# Side-chain substitutions in a nanobody against a HEPN domain protein

The target is a HEPN domain-containing protein from Candidatus Peregrinibacteria: MTEDDVIRHWRMRAEESLQVAKLTHEDGHYAHALFNCHLAVEKALKAQYMDERREEAPPVHDLFLIAKSLRRQWTKVEEEQLGYLTQYAVAARYDDPDWAKAEATEENSARWIAATQDFLSFLLP

The starting binder is a nanobody of 122 residues: QVQLVESGGGVVQAGGSLRLSCAASGSIFRIIHMAWYRQAPGNVRRLVAAIQIPFGITNYEDSVRGRFTISRDNAENTVSLQMNSLKPEDTAIYYCNVYEFDGETMRPYSSWGQGTQVTVSS

Folding the sequences together gives this model.
């Protein structure tokens, strides 16, 4: 498998994660939708990292840290969103009822899906 | 560690208004949301209102919806709670809460203020 094949595979998996986020949102599983928004952006960022550097992306989940390593310049809003979105990688969140009440909602899930679509629109060719 | 400074508590007659304020300083990690909790004597501490970042989505306990408004000043990391149409059952110690996330260690941190007393007399 070539480096280009690997990059293409990561980009495809990023799009798949966004689709899973949309499907789980439609089914009322908002925590799962949020988790898949994180996965979609993470995979897209790592694919872009590999495309730019021709080396494996670092094994980290901090989206802002990955994004800072790319050539693209980021707005303050985008940086804030990447930092916030990173928290959804932590499965232990789902055991905290105060977190769930504040975060795992229809409105928040819908807004993150829209933001994730925007991120993928400029991260994927 | 974040330091939380609360203000605005006091004694007010039923139907009156108060505005609580909480300033967060010394934060090391990314603030995820800010909230107010309250604890009446003999009860557990309960969420009153929260405002999340970056979309500013708010959430309220049912008994305060329409009467209380949470807001945040992004430039100063300050959260406020405007409390209108106060009732004796709103009497409690109100606590500011700040929830942070460290993306490097993937760990959350929750910080609490000292509490400020709100007393609503009939």
């Amino acid at each position: 498998m070539t480096e280009d094949d690997v990059i293409r595979h990561w980009r495809m998996r990023a799009e798949e994660s966004l689709q899973v986020a949309k499907l789980t949102h439609e089914d009322g599983h908002y925590a799962h939708a949020l988790f898949n928004c994180h996965l979609a952006v993470e995979k897209a960022l790592k694919a872009q990292y590999m495309d730019e550097r021709r080396e494996e992306a670092p094994p980290v989940h901090d989206l802002f840290l990955i994004a800072k390593s790319l050539r693209r310049q980021w707005t303050k809003v985008e940086e804030e969103q990447l930092g916030y979105l990173t928290q959804y990688a932590v499965a232990a969140r789902y055991d905290d009822p105060d977190w769930a009440k504040a975060e795992a909602t229809e409105e928040n899930s819908a807004r993150w899906i829209a933001a994730t679509q925007d991120f993928l629109s400029f991260l994927l060719p | 560690q974040v330091q939380l400074v609360e203000s605005g508590g006091g004694v007010v007659q039923a139907g009156g208004s108060l505005r609580l304020s909480c300033a967060a300083s010394g934060s090391i990690f990314r603030i995820i949301h800010m909230a107010w909790y309250r604890q009446a004597p003999g009860n557990v501490r309960r969420l009153v209102a929260a405002i999340q970042i970056p979309f500013g989505i708010t959430n309220y306990e049912d008994s305060v919806r329409g009467r209380f408004t949470i807001s945040r000043d992004n430039a100063e990391n300050t959260v406020s709670l405007q409390m209108n149409s106060l009732k004796p059952e709103d009497t409690a110690i109100y606590y500011c809460n700040v929830y942070e996330f460290d993306g490097e260690t993937m760990r959350p941190y929750s910080s609490w203020g000292q509490g400020t007393q709100v007393t609503v007399s009939s």

The target site is largely helical. One stretch, from Val77 to Val90, includes Glu80, Gln81, Tyr84 and Gln87, and another, from Asp98 to Trp112, includes Trp99, Glu103 and Asn108. Loops contribute His61, Asp62, Tyr94 and Asp96, so the surface mixes aromatic rings with acidic and polar groups.

All structures and binding effects here are computed predictions, not experimental findings. Residues are numbered sequentially along each chain, without an antibody numbering scheme. Each step alters the working design, the best binder so far, which at first has no reliably modelled position on the target.

## Step 1: Phe101 to Leu

Binder Phe101, in CDR3, has no assignable contacts when it is exchanged for the smaller, aliphatic leucine. Predicted engagement of the target wanes. The variant also lacks a settled position, so contacts cannot explain the decline, and the starting design stays.

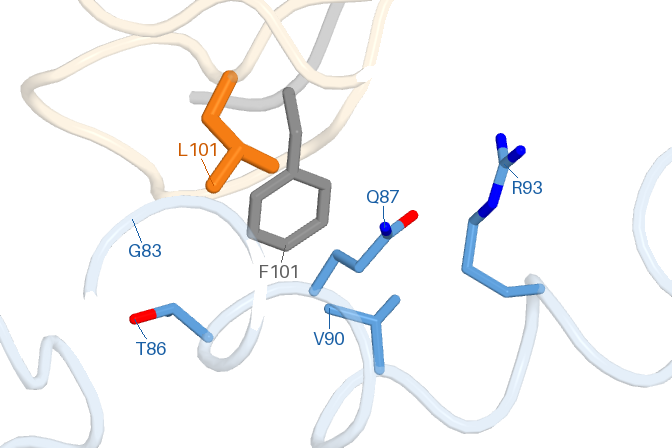
Phe101 to Leu near target Thr86, Gln87 and Val90, with the old side chain gray, the new one orange and target residues blue. Each close-up shows one of several predicted models, with close polar atoms joined by dashes; the text goes by what most predictions agree on, which may be fewer bonds.

## Step 2: Phe55 to Trp

Binder Phe55, in CDR2, likewise has no known partners. With the larger tryptophan in its place, modelled binding appears diminished. The extra aromatic surface yields no definite binding arrangement, and phenylalanine is kept.

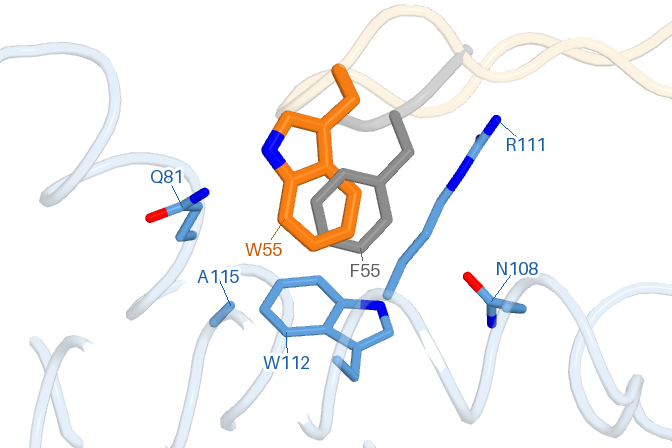
Phe55 to Trp near target Gln81, Arg111 and Trp112.

## Step 3: Phe55 to Gln and Phe101 to Gln

Both of these binder rings now give way to polar amides. The pair, compared with the working design, is predicted to reduce affinity. Losing hydrophobic surface may be the cause, but the complex remains too uncertain to tell. Neither substitution is kept.

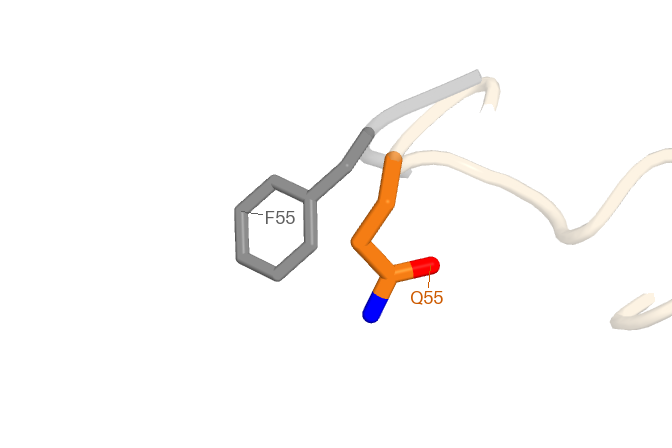
Phe55 to Gln, with the old binder superimposed on the new pose and no target residue near enough to draw.

## Step 4: Pro54 to Phe and Thr105 to Val

Binder Pro54 lies in CDR2 and Thr105 in CDR3, neither with defined contacts. Predicted affinity improves greatly, and this variant becomes the working design.

The nanobody now adopts a definite position, with Phe54 against target Glu80, Gln81, Tyr84 and Trp112. Val105 makes no consistent contact. A ring nestling beside two target aromatics is a plausible anchor, although the paired change does not isolate its contribution.

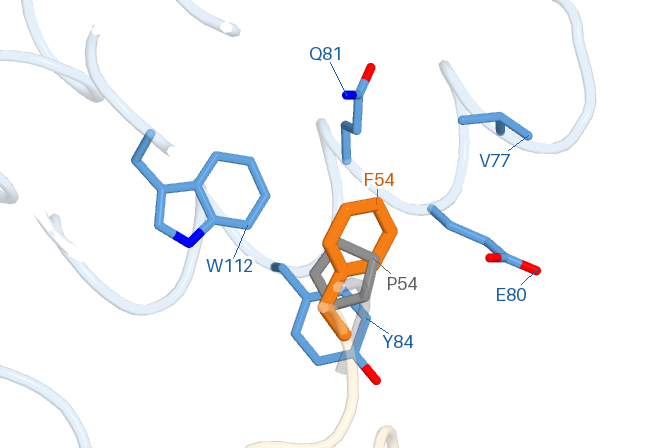
Pro54 to Phe among target Glu80, Gln81, Tyr84 and Trp112.

## Step 5: Phe54 to Leu

Leucine replaces the binder ring that meets target Glu80, Gln81, Tyr84 and Trp112. Versus the working design, the variant is predicted to be a far weaker binder.

Leu54 reaches the same residues, but binder Ile32 loses contact with target Glu103, and binder His33 with target Trp99. Hydrophobicity alone seems insufficient: a broad, flat ring may seat the whole nanobody better. Phe54 stays.

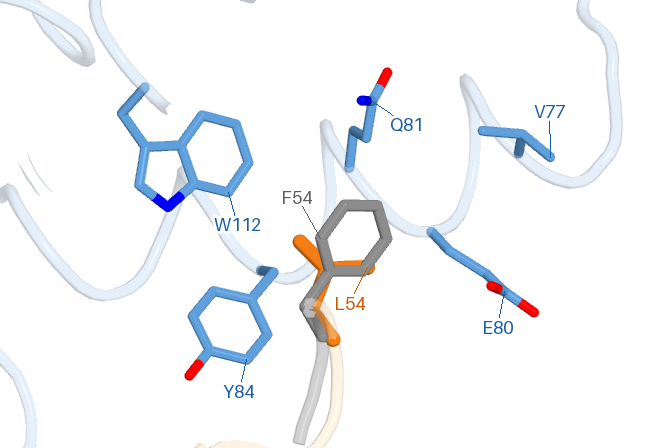
Phe54 to Leu beside target Gln81, Tyr84 and Trp112.

## Step 6: Ile32 to Tyr and Phe54 to Tyr

Binder Ile32, in CDR1, rests against target Tyr84, Gln87 and Glu103, while Phe54 lies on the other side of that contact patch, by Tyr84 and Trp112. With tyrosine at both positions, predicted engagement falls sharply.

The model no longer places the nanobody reliably. Added bulk at position 32 could crowd the interface, but this step cannot separate the substitutions. Both are discarded.

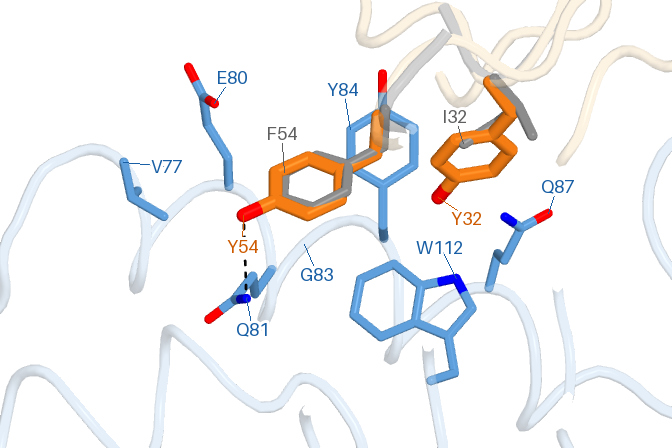
Ile32 to Tyr and Phe54 to Tyr around target Gln81, Tyr84, Gln87 and Trp112.

## Step 7: Ile53 to Arg and Ile57 to Met

In the binder's CDR2, Ile53 only grazes target Tyr84, and Ile57 lies against target Glu107 and Asn108. With arginine and methionine in their respective places, modelled binding appears diminished.

The new side chains keep the same partners, but contacts shift elsewhere. Binder Gln52 gains a hydrogen bond to target Glu103, for example, while binder Arg30 slips off target Gly83 and Tyr84. The cause of the net loss is unclear, and both isoleucines stay.

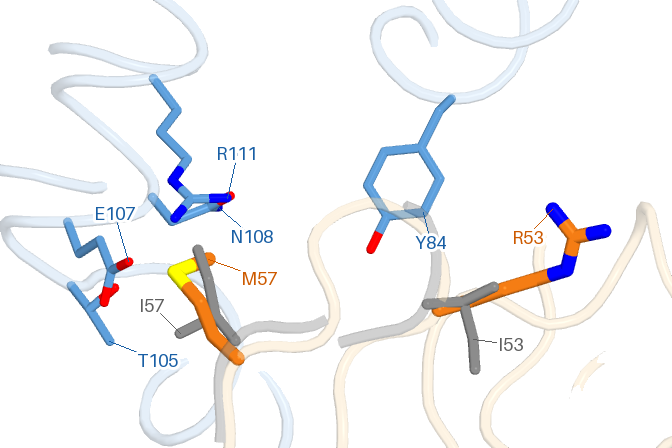
Ile53 to Arg and Ile57 to Met near target Tyr84, Glu107 and Asn108.

## Step 8: Phe101 to Leu

This substitution returns in a design where binder Phe101 has defined partners, target Thr86, Gln87 and Val90. It is predicted to reduce affinity greatly.

The nanobody loses its settled position. Leucine probably cannot cover this helical surface as the ring does, and Phe101 is retained.

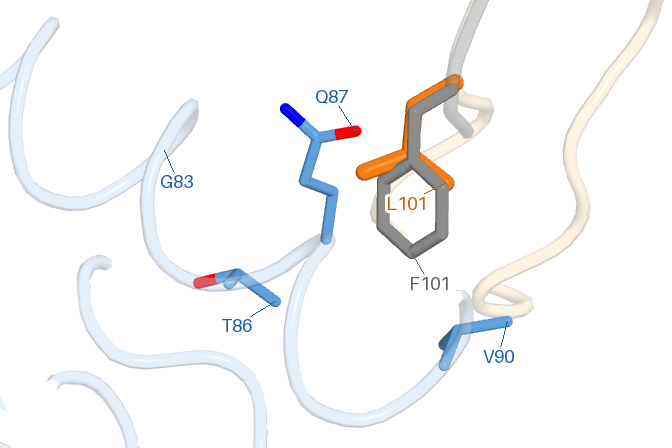
Phe101 to Leu beside target Thr86, Gln87 and Val90.

## Step 9: His33 to Arg

Binder His33, in CDR1, contacts target Trp99 and Ala102 and hydrogen bonds to Glu103. With arginine there, predicted affinity drops far below that of the working design.

Arg33 only brushes target Asp98, Trp99 and Ala102, forming no salt bridge despite the nearby acids. Binder Arg30, Ile32 and Leu47 also lose contacts. The compact histidine ring likely fits where a long, charged chain does not, and it stays.

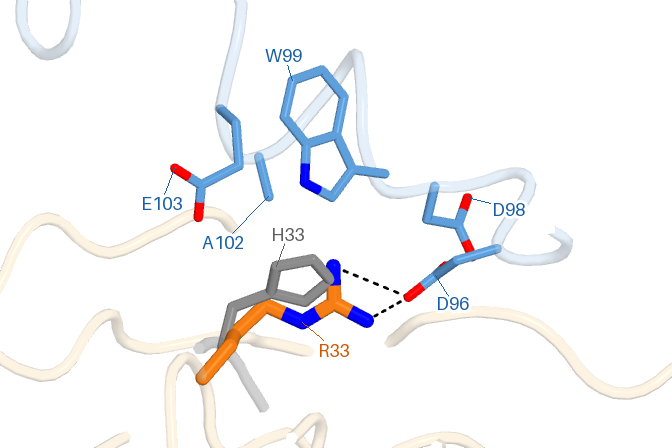
His33 to Arg near target Asp98, Trp99, Ala102 and Glu103.

## Step 10: Ile32 to Leu and Phe55 to Leu

Binder Ile32 touches target Tyr84, Gln87 and Glu103, and binder Phe55 lies against target Arg111 and Trp112. The double leucine variant is probably a much weaker binder.

No dependable arrangement survives. Altered branching at position 32 or the missing ring at 55 could be responsible, and neither change is kept.

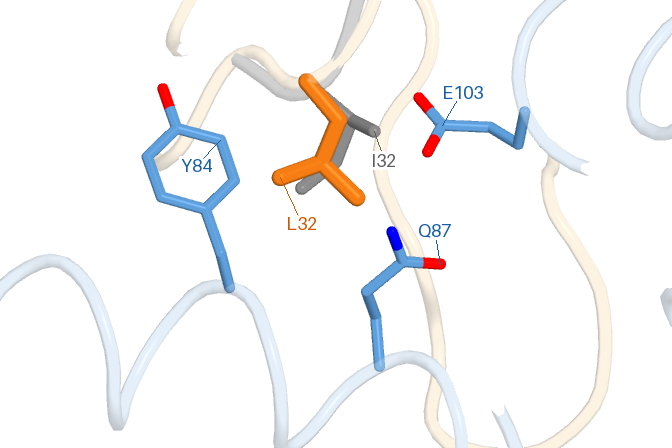
Ile32 to Leu near target Tyr84, Gln87 and Glu103, with the variant superimposed on the earlier design's pose.

## Step 11: Gly103 to Ser and Pro108 to Phe

In the binder's CDR3, Gly103 lightly touches target Asp62, and Pro108 has no consistent partner. With serine and phenylalanine introduced, predicted engagement intensifies, and the variant becomes the working design.

Ser103 hydrogen bonds to target Asp62, while Phe108 settles against target Gln87, Val90, Arg93 and Trp99. A small hydroxyl suits a carboxylate, and a ring can bury nonpolar surface, so either or both may explain the gain.

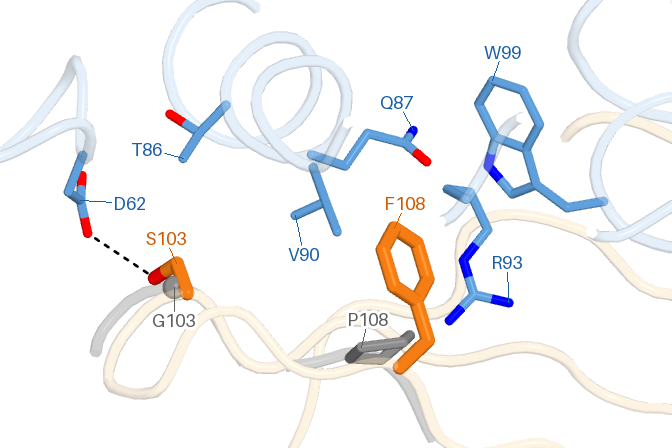
Gly103 to Ser and Pro108 to Phe with target Asp62, Gln87, Val90, Arg93 and Trp99.

## Step 12: Phe54 to Tyr

Binder Phe54, still against target Glu80, Gln81, Tyr84 and Trp112, now gains a hydroxyl with no accompanying change. Modelled binding appears enhanced, and Tyr54 is carried forward.

Tyrosine keeps the ring against target Gln81, Tyr84 and Trp112 and adds a hydrogen bond to Gln81. This apparently outweighs the hydrogen bonds to target Tyr84 lost by binder Gln52 and the Ile32 backbone. The result points to Tyr32 as the problem in step 6, though the background differs.

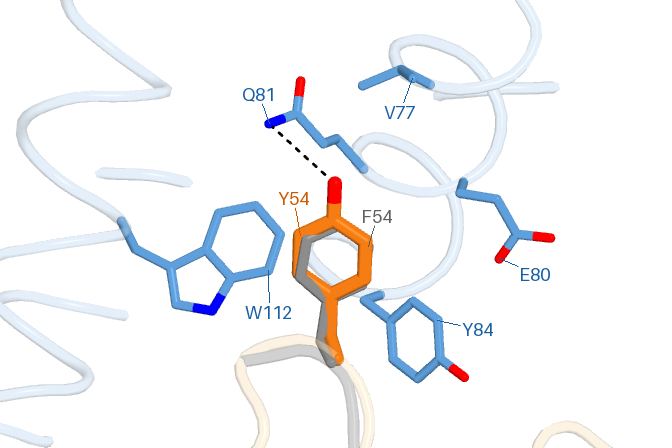
Phe54 to Tyr among target Glu80, Gln81, Tyr84 and Trp112.

## Step 13: Arg30 to Leu

Binder Arg30, in CDR1, forms a salt bridge with target Glu80 and lies along Gly83 and Tyr84. Leucine is predicted to leave affinity about the same.

Leu30 keeps only the Tyr84 contact. The salt bridge may therefore add little, as is common for ion pairs that compete with water. With no clear gain, Arg30 stays.

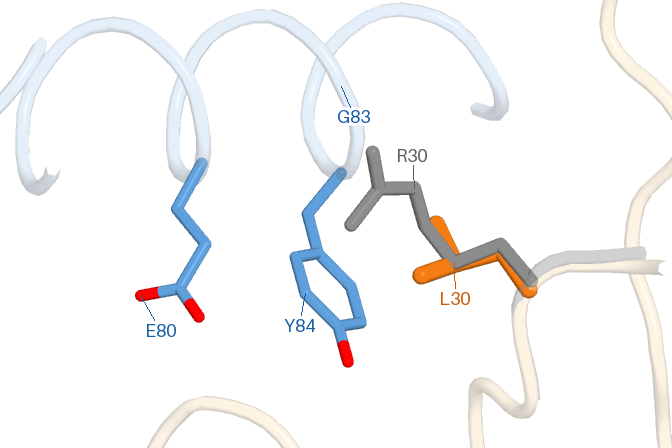
Arg30 to Leu beside target Glu80, Gly83 and Tyr84.

## Step 14: Arg30 to Asn and Tyr99 to Glu

Binder Arg30, the partner of target Glu80, changes together with binder Tyr99 in CDR3, which hydrogen bonds to target Asp96 and rests against Asp96, Asp98 and Trp99. Predicted affinity falls steeply, and the pair is dropped.

Asn30 makes no lasting contact. Glu99 trades the tyrosine's partners for a salt bridge with target Arg93, and binder Ile32 and Gln52 regain their hydrogen bonds to target Tyr84. Replacing a ring with an acid near two aspartates is a likely cost, but asparagine may contribute, since it loses the Tyr84 contact that Leu30 preserved.

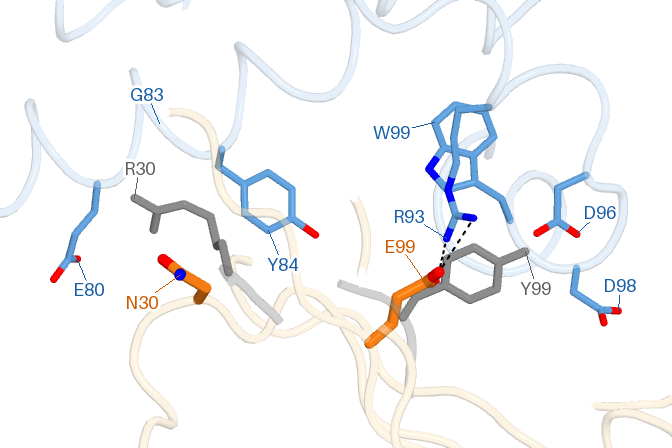
Arg30 to Asn and Tyr99 to Glu with target Glu80, Tyr84, Arg93, Asp96 and Trp99.

## Step 15: Tyr54 to Thr

Binder Tyr54 hydrogen bonds to target Gln81 and meets Tyr84 and Trp112. Versus the working design, the threonine variant is probably a far weaker binder.

Thr54 still touches both aromatics but loses Gln81, and new contacts from binder Tyr99 and Phe108 to target Arg93 do not compensate. The hydroxyl seems useful only with a ring to supply reach and surface. Tyr54 stays.

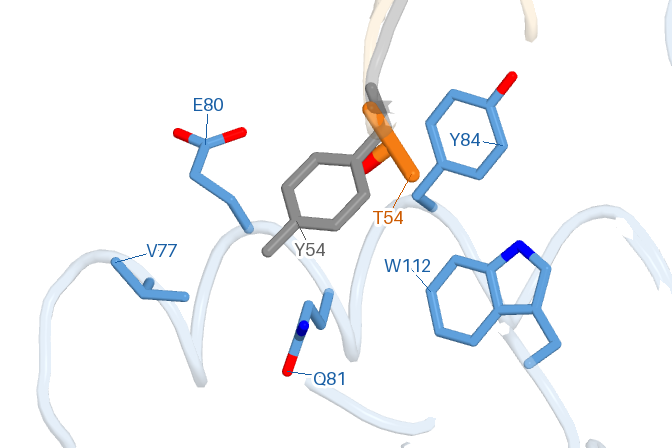
Tyr54 to Thr near target Gln81, Tyr84 and Trp112.

## Step 16: Ile32 to Asp

Binder Ile32 now lies against target Tyr84 and Gln87. With aspartate there, predicted engagement wanes.

Asp32 hydrogen bonds to Gln87 but leaves Tyr84 and sits close to the like charge of target Glu103. Binder Arg30 also loses its salt bridge. Repulsion and lost nonpolar contact probably outweigh the new bond, so Ile32 is kept.

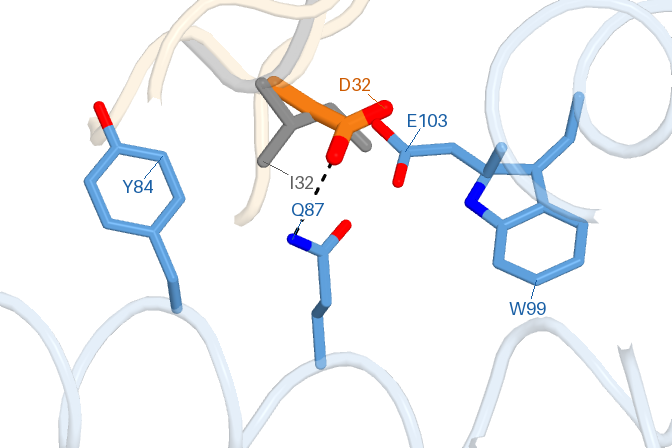
Ile32 to Asp near target Tyr84, Gln87 and Glu103.

## Step 17: His33 to Ile and Tyr54 to Leu

Aliphatic side chains replace binder His33, which touches target Trp99 and Ala102, and binder Tyr54, which meets target Gln81, Tyr84 and Trp112. Modelled binding appears greatly diminished.

The nanobody's position becomes uncertain. Leu54 was already unfavorable in step 5, so the effect of Ile33 cannot be judged. Both substitutions are discarded.

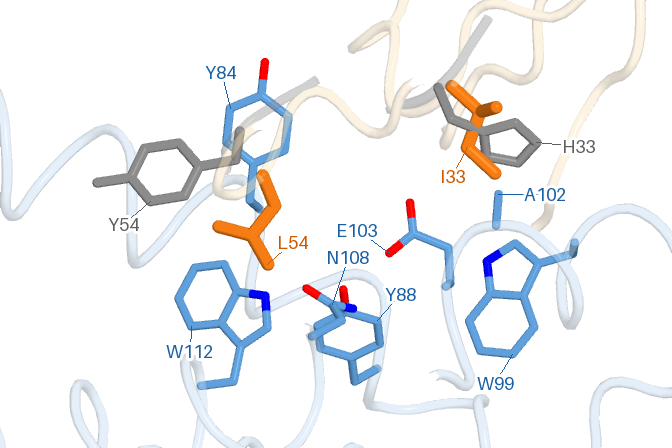
His33 to Ile and Tyr54 to Leu near target Tyr84, Trp99, Ala102 and Trp112, with the variant superimposed on the earlier design's pose.

## The resulting design

The best design overall comes from step 12 and differs from the start by Pro54 to Tyr, Gly103 to Ser, Thr105 to Val and Pro108 to Phe. Its interface is modelled with confidence, and it is predicted to bind far better than the starting nanobody.

Its sequence is: QVQLVESGGGVVQAGGSLRLSCAASGSIFRIIHMAWYRQAPGNVRRLVAAIQIYFGITNYEDSVRGRFTISRDNAENTVSLQMNSLKPEDTAIYYCNVYEFDSEVMRFYSSWGQGTQVTVSS

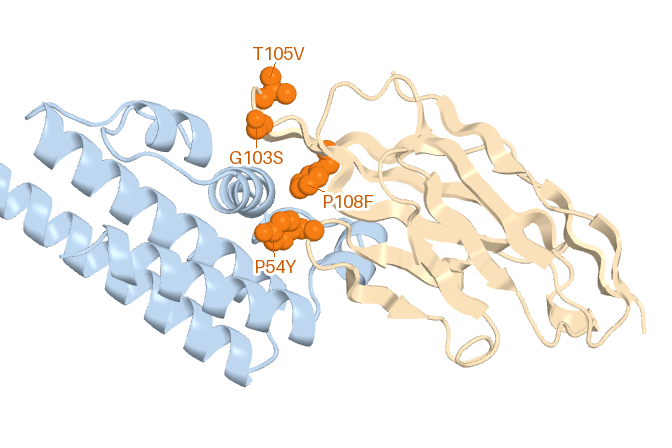
The whole final complex, with the target pale blue, the binder pale orange and side chains that differ from the start as orange spheres.

## What the target wants from a binder

The predictions favor aromatic side chains against the target's helices. Binder position 54 needs a ring beside target Tyr84 and Trp112, preferably tyrosine, which also bonds to Gln81. Position 101 favors phenylalanine over leucine against target Thr86 and Gln87, and the compact His33 suits target Trp99 and Ala102.

Support for binder Phe55 by target Arg111 and Trp112, Tyr99 by Asp96, Phe108 by Val90 and Trp99, and Ser103 by Asp62 comes mainly from paired changes and is less certain. Binder position 32 favors isoleucine against target Tyr84 and Gln87, while position 30 accepts arginine or leucine, both of which touch Tyr84.

The predictions disfavor leucine or threonine at binder position 54, arginine at 33, and an acid at 32 near target Glu103. On this surface, a new hydrogen bond or salt bridge appears most useful when the nonpolar contacts around it are preserved.